# Mutations in a minibinder against a Weeksellaceae AraC/XylS-type helix-turn-helix protein

Target sequence: MSSDIFSLQKSETHQKNIRCIRRKLKTNPPIAPVQTLEILPPANPIPDKKIYDEILQKLETFEAELGFTEKGITLKKLSEKLDTNSKYLSQVINEKKNISFSKYIAELRINYITQLMYNDKKILNLTVESLAEKCGIPSRQNFSDLFLEINGIRPTDFIKNEKKNKNITNV

Starting binder sequence: DSFNLTLWWYAGRRILVRMRNAIYELEKTLGEEGVAALRATWEEASARHYAERARLQAEVDAQ

A model of the two together, with the target as the first chain:
């Protein structure tokens, strides 16, 4: 009896979180639009505006090229790839996104794989290990924890609910 | 065989971002009027990519 009530409450919470994900996918592309030459207003004093905008453009290219799916990305390695220093890169990310570098990368990776899982029924048949690798997170446990933190539902529960909602049987 | 909206979106985004970056570099040499037709073409292509994404997303949501 109490187990049945707990299961119903958990299922309702999962459905709520999935509806939130669906709404995010409908209202805006999760990737910055190409028209973001209308770059978000800089948060910094003007002396660095040109450098700030240049870094934002380089980050846009990095995101569009799925650079965040590569393993082993560090602040230092990305700053070298973008031909900028790591303090400027970290500052731009912190000010524009209000998050750390590691959180920025994690959110890109999780949002990418979440889109794949929602938009492609065949992706739902991959193992959690394969999903983690596909978005660049080497640890299954770390992937599951980040997925839960960002989406409010674990990957296995998301897969189960999406298969049920779309009438997809386990294969 | 199967279409993947997310991969299609990123593929188009890569092309559009590369075109914009190339137009920016050409503007340094040709000036704003020298790239005006290219920029207009890019704007039209970009708008079409966003409109098609919205249409395809609605089809996915309807499944």
């Amino acid at each position: 009896m109490s187990s049945d009530i707990f299961s119903l409450q958990k299922s309702e919470t999962h459905q709520k979180n999935i509806r939130c994900i669906r709404r995010k996918l409908k209202t805006n592309p999760p990737i910055a639009p190409v028209q973001t030459l209308e770059i978000l207003p800089p948060a910094n004093p003007i002396p660095d505006k040109k450098i700030y905008d240049e870094i934002l453009q380089k980050l846009e290219t990095f995101e569009a090229e799925l650079g965040f799916t590569e393993k082993g990305i560090t602040l230092k390695k990305l700053s070298e790839k973008l031909d900028t220093n790591s303090k400027y890169l970290s500052q731009v990310i912190n000010e524009k996104k209000n998050i750390s570098f590691s959180k920025y990368i994690a959110e890109l990776r999780i949002n990418y794989i979440t889109q794949l899982m929602y938009n492609d029924k065949k992706i739902l048949n991959l193992t959690v290990e394969s999903l983690a690798e596909k978005c660049g997170i080497p640890s299954r446990q770390n992937f599951s924890d980040l997925f839960l933190e960002i989406n409010g539902i674990r990957p296995t529960d998301f897969i189960k609910n999406e298969k049920k909602n779309k009438n997809i049987t386990n294969v | 065989d199967s279409f993947n909206l997310t991969l299609w979106w990123y593929a188009g985004r890569r092309i559009l971002v590369r075109m914009r970056n190339a137009i920016y570099e050409l503007e340094k040499t040709l000036g704003e009027e020298g790239v005006a037709a290219l920029r207009a073409t890019w704007e039209e292509a970009s708008a079409r990519h966003y409109a098609e994404r919205a249409r395809l997303q609605a089809e996915v949501d309807a499944q």

The target is an HTH AraC/XylS-type domain-containing protein from Weeksellaceae, or possibly one domain of it. The site combines a proline-rich loop (Pro29 to Val34), an acidic helical stretch (Glu60 to Glu65) and the surface from Tyr112 to Asp120. The 63-residue binder lays its first helix across all three, with support from its second. Structures and outcomes throughout are computational predictions, not measurements.

## Arginine 53 to tyrosine

Arginine 53 to tyrosine, compared with the starting design, produces tighter predicted binding. On the binder's second helix, arginine rests against target Pro30, whereas tyrosine lies against Pro29 and hydrogen-bonds to Gln115. An uncharged polar side chain may suit this spot better. The variant becomes the running best.

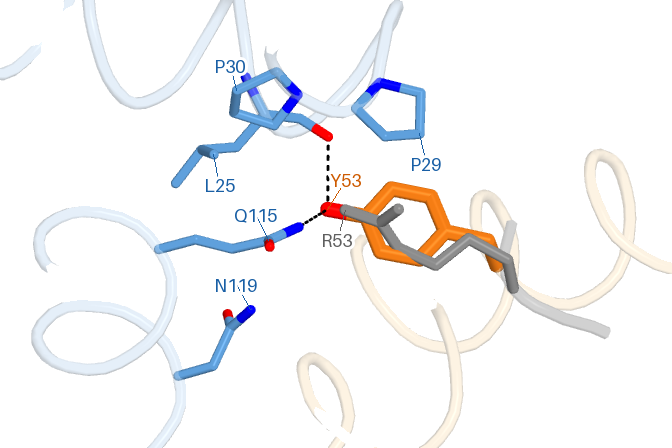
Arginine 53 (gray) to tyrosine (orange), with target residues including Pro29, Pro30 and Gln115 in blue. In every panel, a dashed line is a polar contact in that particular model; the text counts only contacts that most of the models share.

## Arginine 20 to lysine and asparagine 21 to tyrosine

Versus the running best, arginine 20 to lysine with asparagine 21 to tyrosine is predicted to bind far worse. The original first-helix residues form a salt bridge with target Glu60 and a hydrogen bond to target Thr61, respectively. The variant cannot be placed reliably on the target, and neither mutation can be blamed alone. Both are discarded.

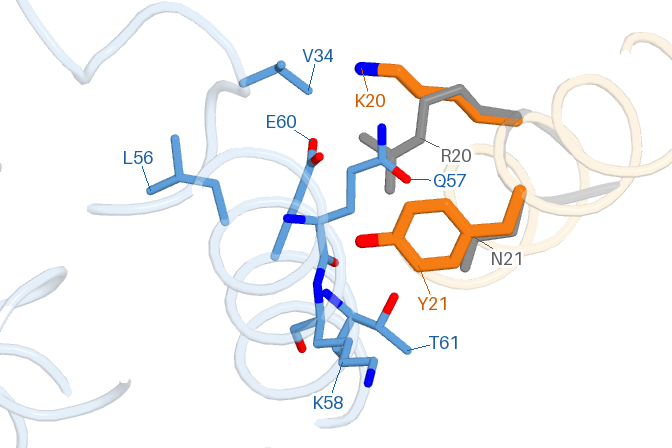
Arginine 20 to lysine and asparagine 21 to tyrosine, overlaid on the earlier pose near target Glu60 and Thr61.

## Leucine 7 to glutamate

With leucine 7 changed to glutamate, the binder is now expected to bind the target more readily. This first-helix leucine only grazes target Tyr112, and glutamate finds no consistent partner, so the contacts do not explain the gain. The mutation is carried forward.

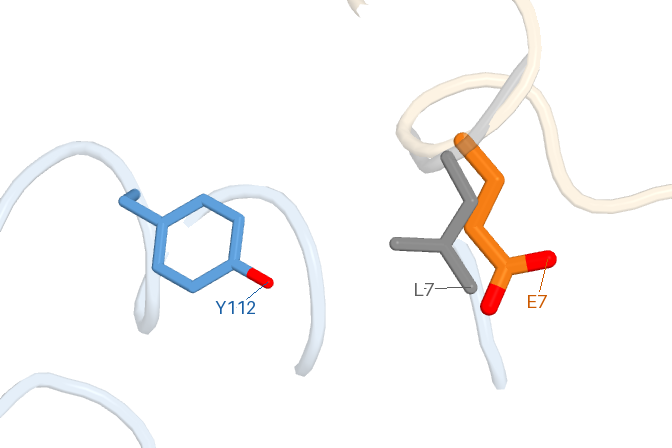
Leucine 7 to glutamate, beside target Tyr112.

## Aspartate 1 to proline

Aspartate 1 to proline leaves modelled binding essentially unchanged. The binder's N-terminal loop loses a salt bridge to target Lys122, and proline makes no lasting contact, suggesting that this ion pair contributes little. Aspartate stays.

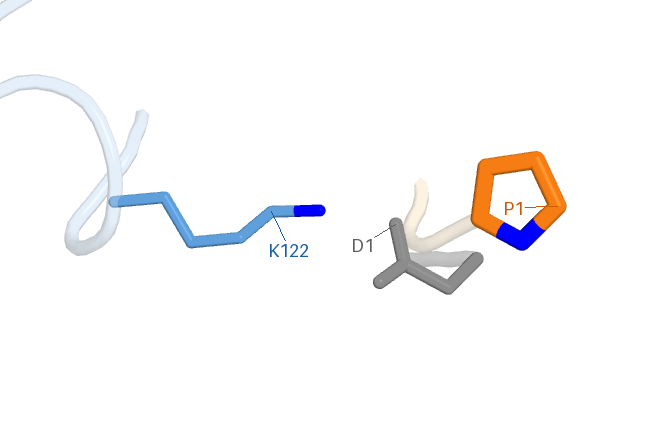
Aspartate 1 to proline, near target Lys122.

## Aspartate 1 to histidine

Aspartate 1 to histidine, compared with the running best, produces roughly equivalent predicted binding. Histidine also gives up the bridge to target Lys122 without finding another partner, again implying a tolerant terminus. It is not adopted.

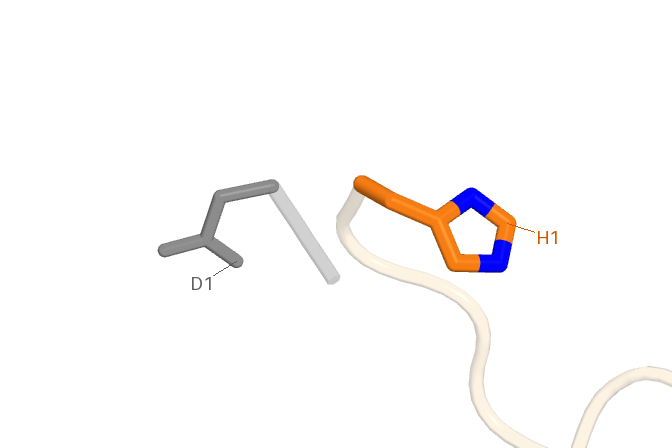
Aspartate 1 to histidine, with the earlier binder overlaid on the new pose.

## Arginine 13 to histidine

Versus the running best, arginine 13 to histidine is computed to bind worse. In the first helix, arginine lightly brushes target Ile31, Glu60 and Ala64. Histidine settles against Ala64, while binder Tyr10 loses that contact and binder Val17 leaves target Thr61. These shifts, or the loss of positive charge near an acidic surface, may be responsible. Arginine stays.

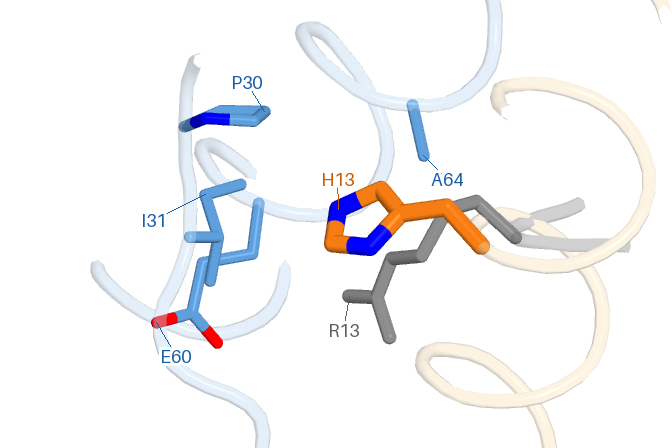
Arginine 13 to histidine, with target Ile31, Glu60 and Ala64.

## Leucine 5 to isoleucine and arginine 20 to glutamate

With leucine 5 changed to isoleucine and arginine 20 to glutamate, the binder is predicted to bind far less readily. Either residue at position 5 contacts target Asn119, but at position 20 the salt bridge to target Glu60 becomes a meeting of negative charges. Repulsion is the likelier cause, although this variant does not isolate it. Neither mutation is kept.

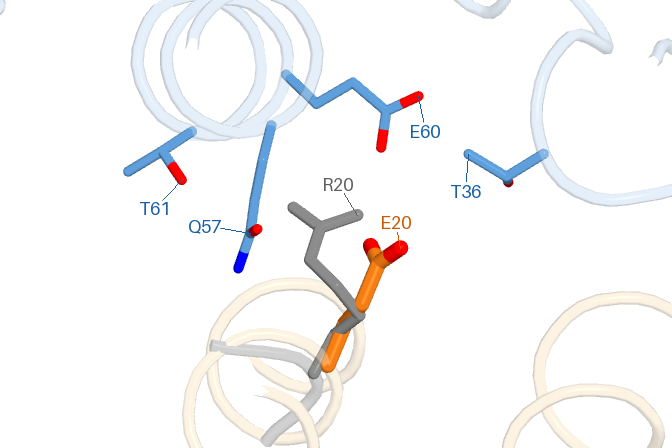
Arginine 20 to glutamate, near target Gln57 and Glu60.

## Arginine 14 to tryptophan

Arginine 14 to tryptophan greatly weakens predicted binding. This first-helix arginine lies against target Ala64 and Glu65 and hydrogen-bonds to the Ala64 backbone. Tryptophan retains only Glu65, and binder Tyr10 also loses Ala64. The bulky ring probably fits poorly here, and the mutation is dropped.

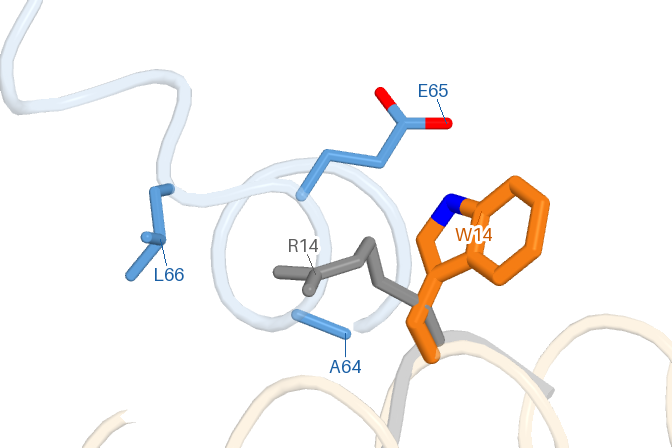
Arginine 14 to tryptophan, with target Ala64, Glu65 and Leu66.

## Tyrosine 10 to methionine

Tyrosine 10 to methionine, compared with the running best, produces much looser modelled binding. From the first helix, both side chains reach target Ile31, Ala64 and Leu66, but methionine misses Tyr112. A rigid aromatic ring may fill this largely hydrophobic patch better than a flexible chain. Tyrosine stays.

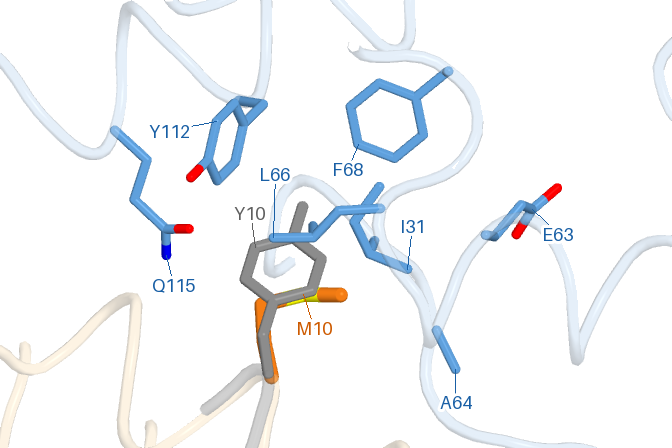
Tyrosine 10 to methionine, among target Ile31, Ala64, Leu66 and Tyr112.

## Arginine 14 to leucine

Versus the running best, arginine 14 to leucine is predicted to bind about equally well. Leucine keeps contact with target Ala64 and Glu65 but lacks the hydrogen bond, suggesting that fit matters more here than that bond or the charge. The running best stands.

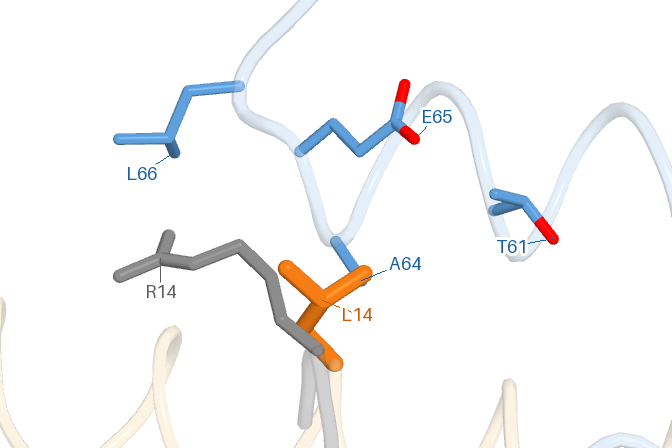
Arginine 14 to leucine, beside target Ala64 and Glu65.

## Arginine 14 to tyrosine and tyrosine 24 to serine

With arginine 14 changed to tyrosine and tyrosine 24 to serine, the binder is expected to bind less readily. Binder Tyr14 touches target Glu65 but not Ala64. Further along the first helix, Tyr24 contacts target Glu54 and Gln57, hydrogen-bonding to the former, whereas serine offers only a hydrogen bond to Gln57. Either loss could matter, and both mutations are discarded.

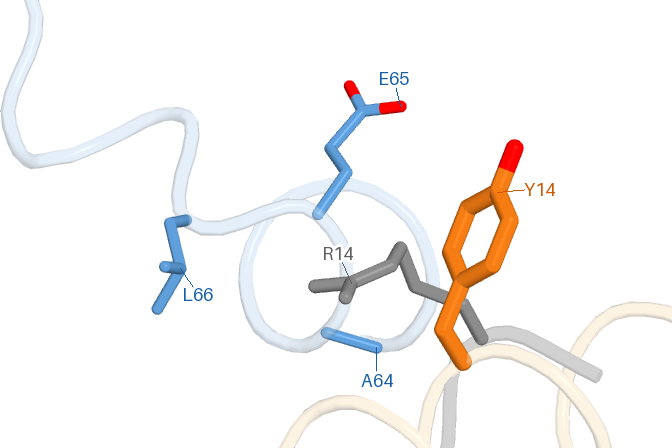
Arginine 14 to tyrosine, with target Ala64, Glu65 and Leu66.

## Arginine 14 to phenylalanine

Arginine 14 to phenylalanine weakens computed binding. Like leucine, phenylalanine contacts target Ala64 and Glu65 without the hydrogen bond, so these contacts do not explain the difference. Every aromatic variant at this position fares worse, which hints at a mismatch in shape. Arginine stays.

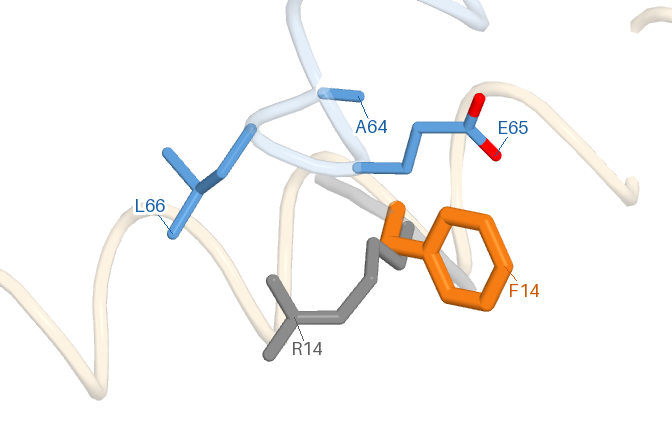
Arginine 14 to phenylalanine, near target Ala64, Glu65 and Leu66.

## Asparagine 4 to leucine and tyrosine 24 to arginine

Asparagine 4 to leucine with tyrosine 24 to arginine, compared with the running best, produces tighter predicted binding. In the binder's N-terminal loop, leucine gives up asparagine's hydrogen bond to target Asp120 but lies against both Asp120 and Lys122, and the nearby binder backbone gains hydrogen bonds to each.

At position 24, arginine leaves target Glu54, rests on Val34, and hydrogen-bonds to Gln57 and the backbone of Pro33 and Val34. Its length and multiple donors plausibly suit the loop's carbonyls. The credit cannot be divided, and both mutations are carried forward.

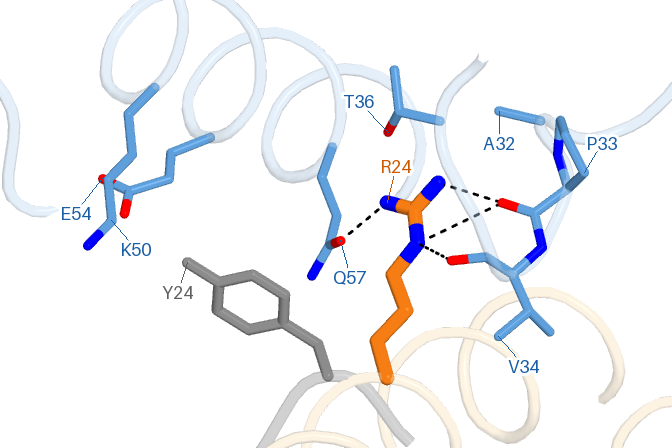
Tyrosine 24 to arginine, with target Pro33, Val34, Glu54 and Gln57.

## Valine 17 to phenylalanine and tyrosine 53 to leucine

Versus the running best, valine 17 to phenylalanine with tyrosine 53 to leucine is predicted to bind far worse. Binder Val17, in the first helix, nestles among target Ile31, Glu60, Thr61 and Ala64, while binder Tyr53 now hydrogen-bonds to target Gln115 and Asn119. No dependable bound arrangement emerges for the variant. Crowding at position 17 is plausible but is not tested separately. Neither mutation is kept.

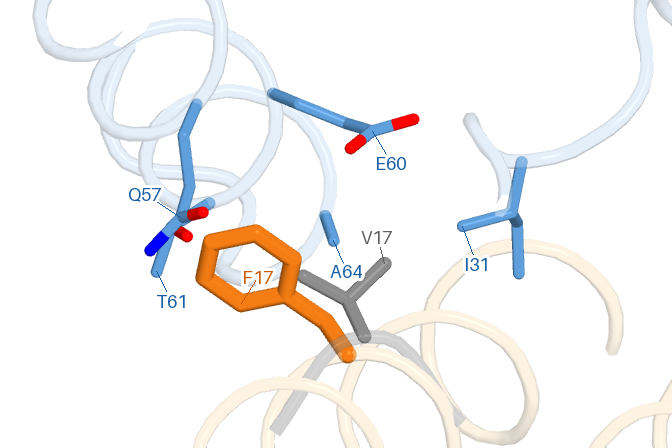
Valine 17 to phenylalanine, overlaid on the earlier pose among target Ile31, Glu60, Thr61 and Ala64.

## Tyrosine 53 to glutamine

With tyrosine 53 changed to glutamine, the binder is expected to bind much as before. Hydrogen bonds to target Gln115 and Asn119 give way to one with Asn28. This fits a preference for a neutral polar residue, with no strict need for a ring or a particular partner. Tyrosine stays.

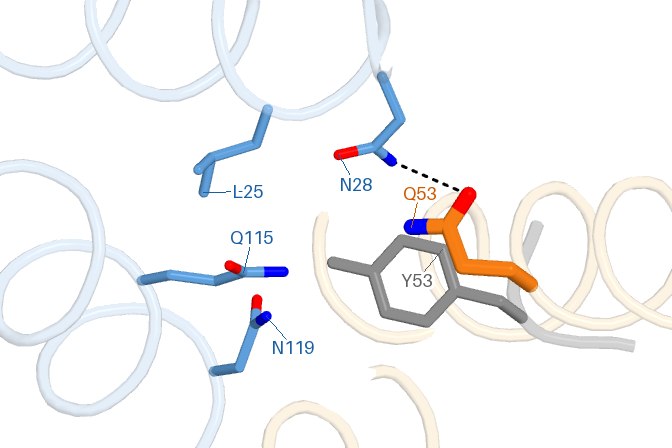
Tyrosine 53 to glutamine, with target Asn28, Gln115 and Asn119.

## Arginine 20 to lysine

Arginine 20 to lysine leaves predicted binding about unchanged. Lysine loses arginine's contacts with target Ala32, Pro33 and Val34 but preserves the salt bridge to Glu60, which binder Arg13 now also engages. Positive charge appears to be the main requirement. This points to tyrosine at position 21 as the liability in the earlier pair, although the surrounding sequence has since changed. Arginine stays.

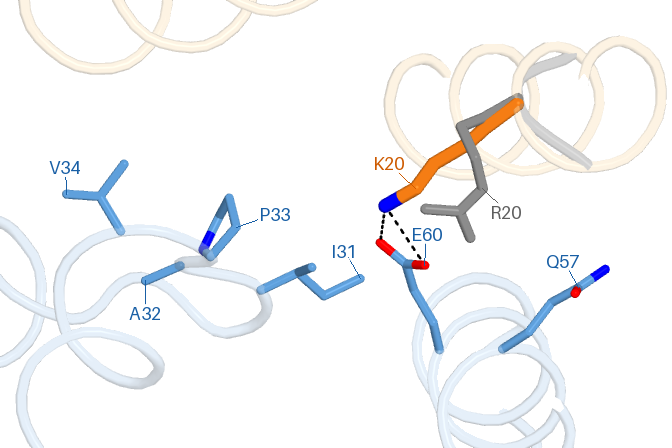
Arginine 20 to lysine, near target Ala32, Pro33, Val34 and Glu60.

## The final design and what the target favors

The overall best design carries Leu4, Glu7, Arg24 and Tyr53. It is predicted to bind far better than the starting design, and its interface is modelled with confidence.

Final binder sequence: DSFLLTEWWYAGRRILVRMRNAIRELEKTLGEEGVAALRATWEEASARHYAEYARLQAEVDAQ

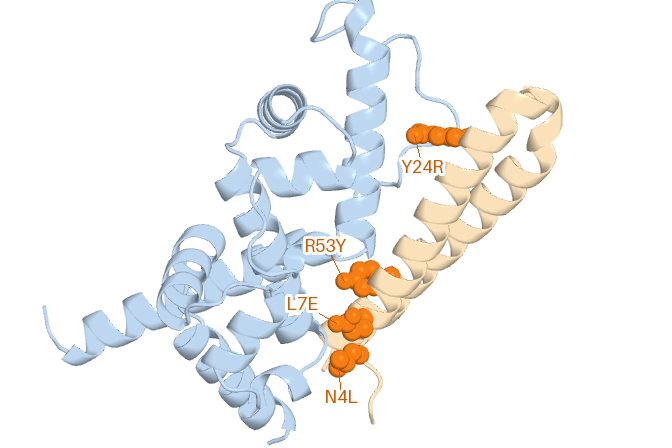
The final complex, with the target pale blue, the binder pale orange and the mutated side chains as orange spheres.

The predictions favor a first helix with an aromatic residue at position 10 against target Leu66 and Tyr112, and a positive charge at 20 facing target Glu60. They favor arginine over histidine at 13, arginine or leucine at 14, and glutamate over leucine at 7, where the final model shows a hydrogen bond to target Tyr112. Binder Thr6, never varied, sits against target Tyr112, Gln115 and Leu116. On the second helix, position 53 suits a neutral hydrogen-bonding side chain.

Paired mutations give more tentative support to a compact hydrophobic residue at 17, a small polar one at 21, and leucine at 4 together with arginine at 24. Position 1 appears tolerant. The predictions disfavor aromatic rings at 14 and methionine at 10, and probably also negative charge at 20 and bulky rings at 17 or 21.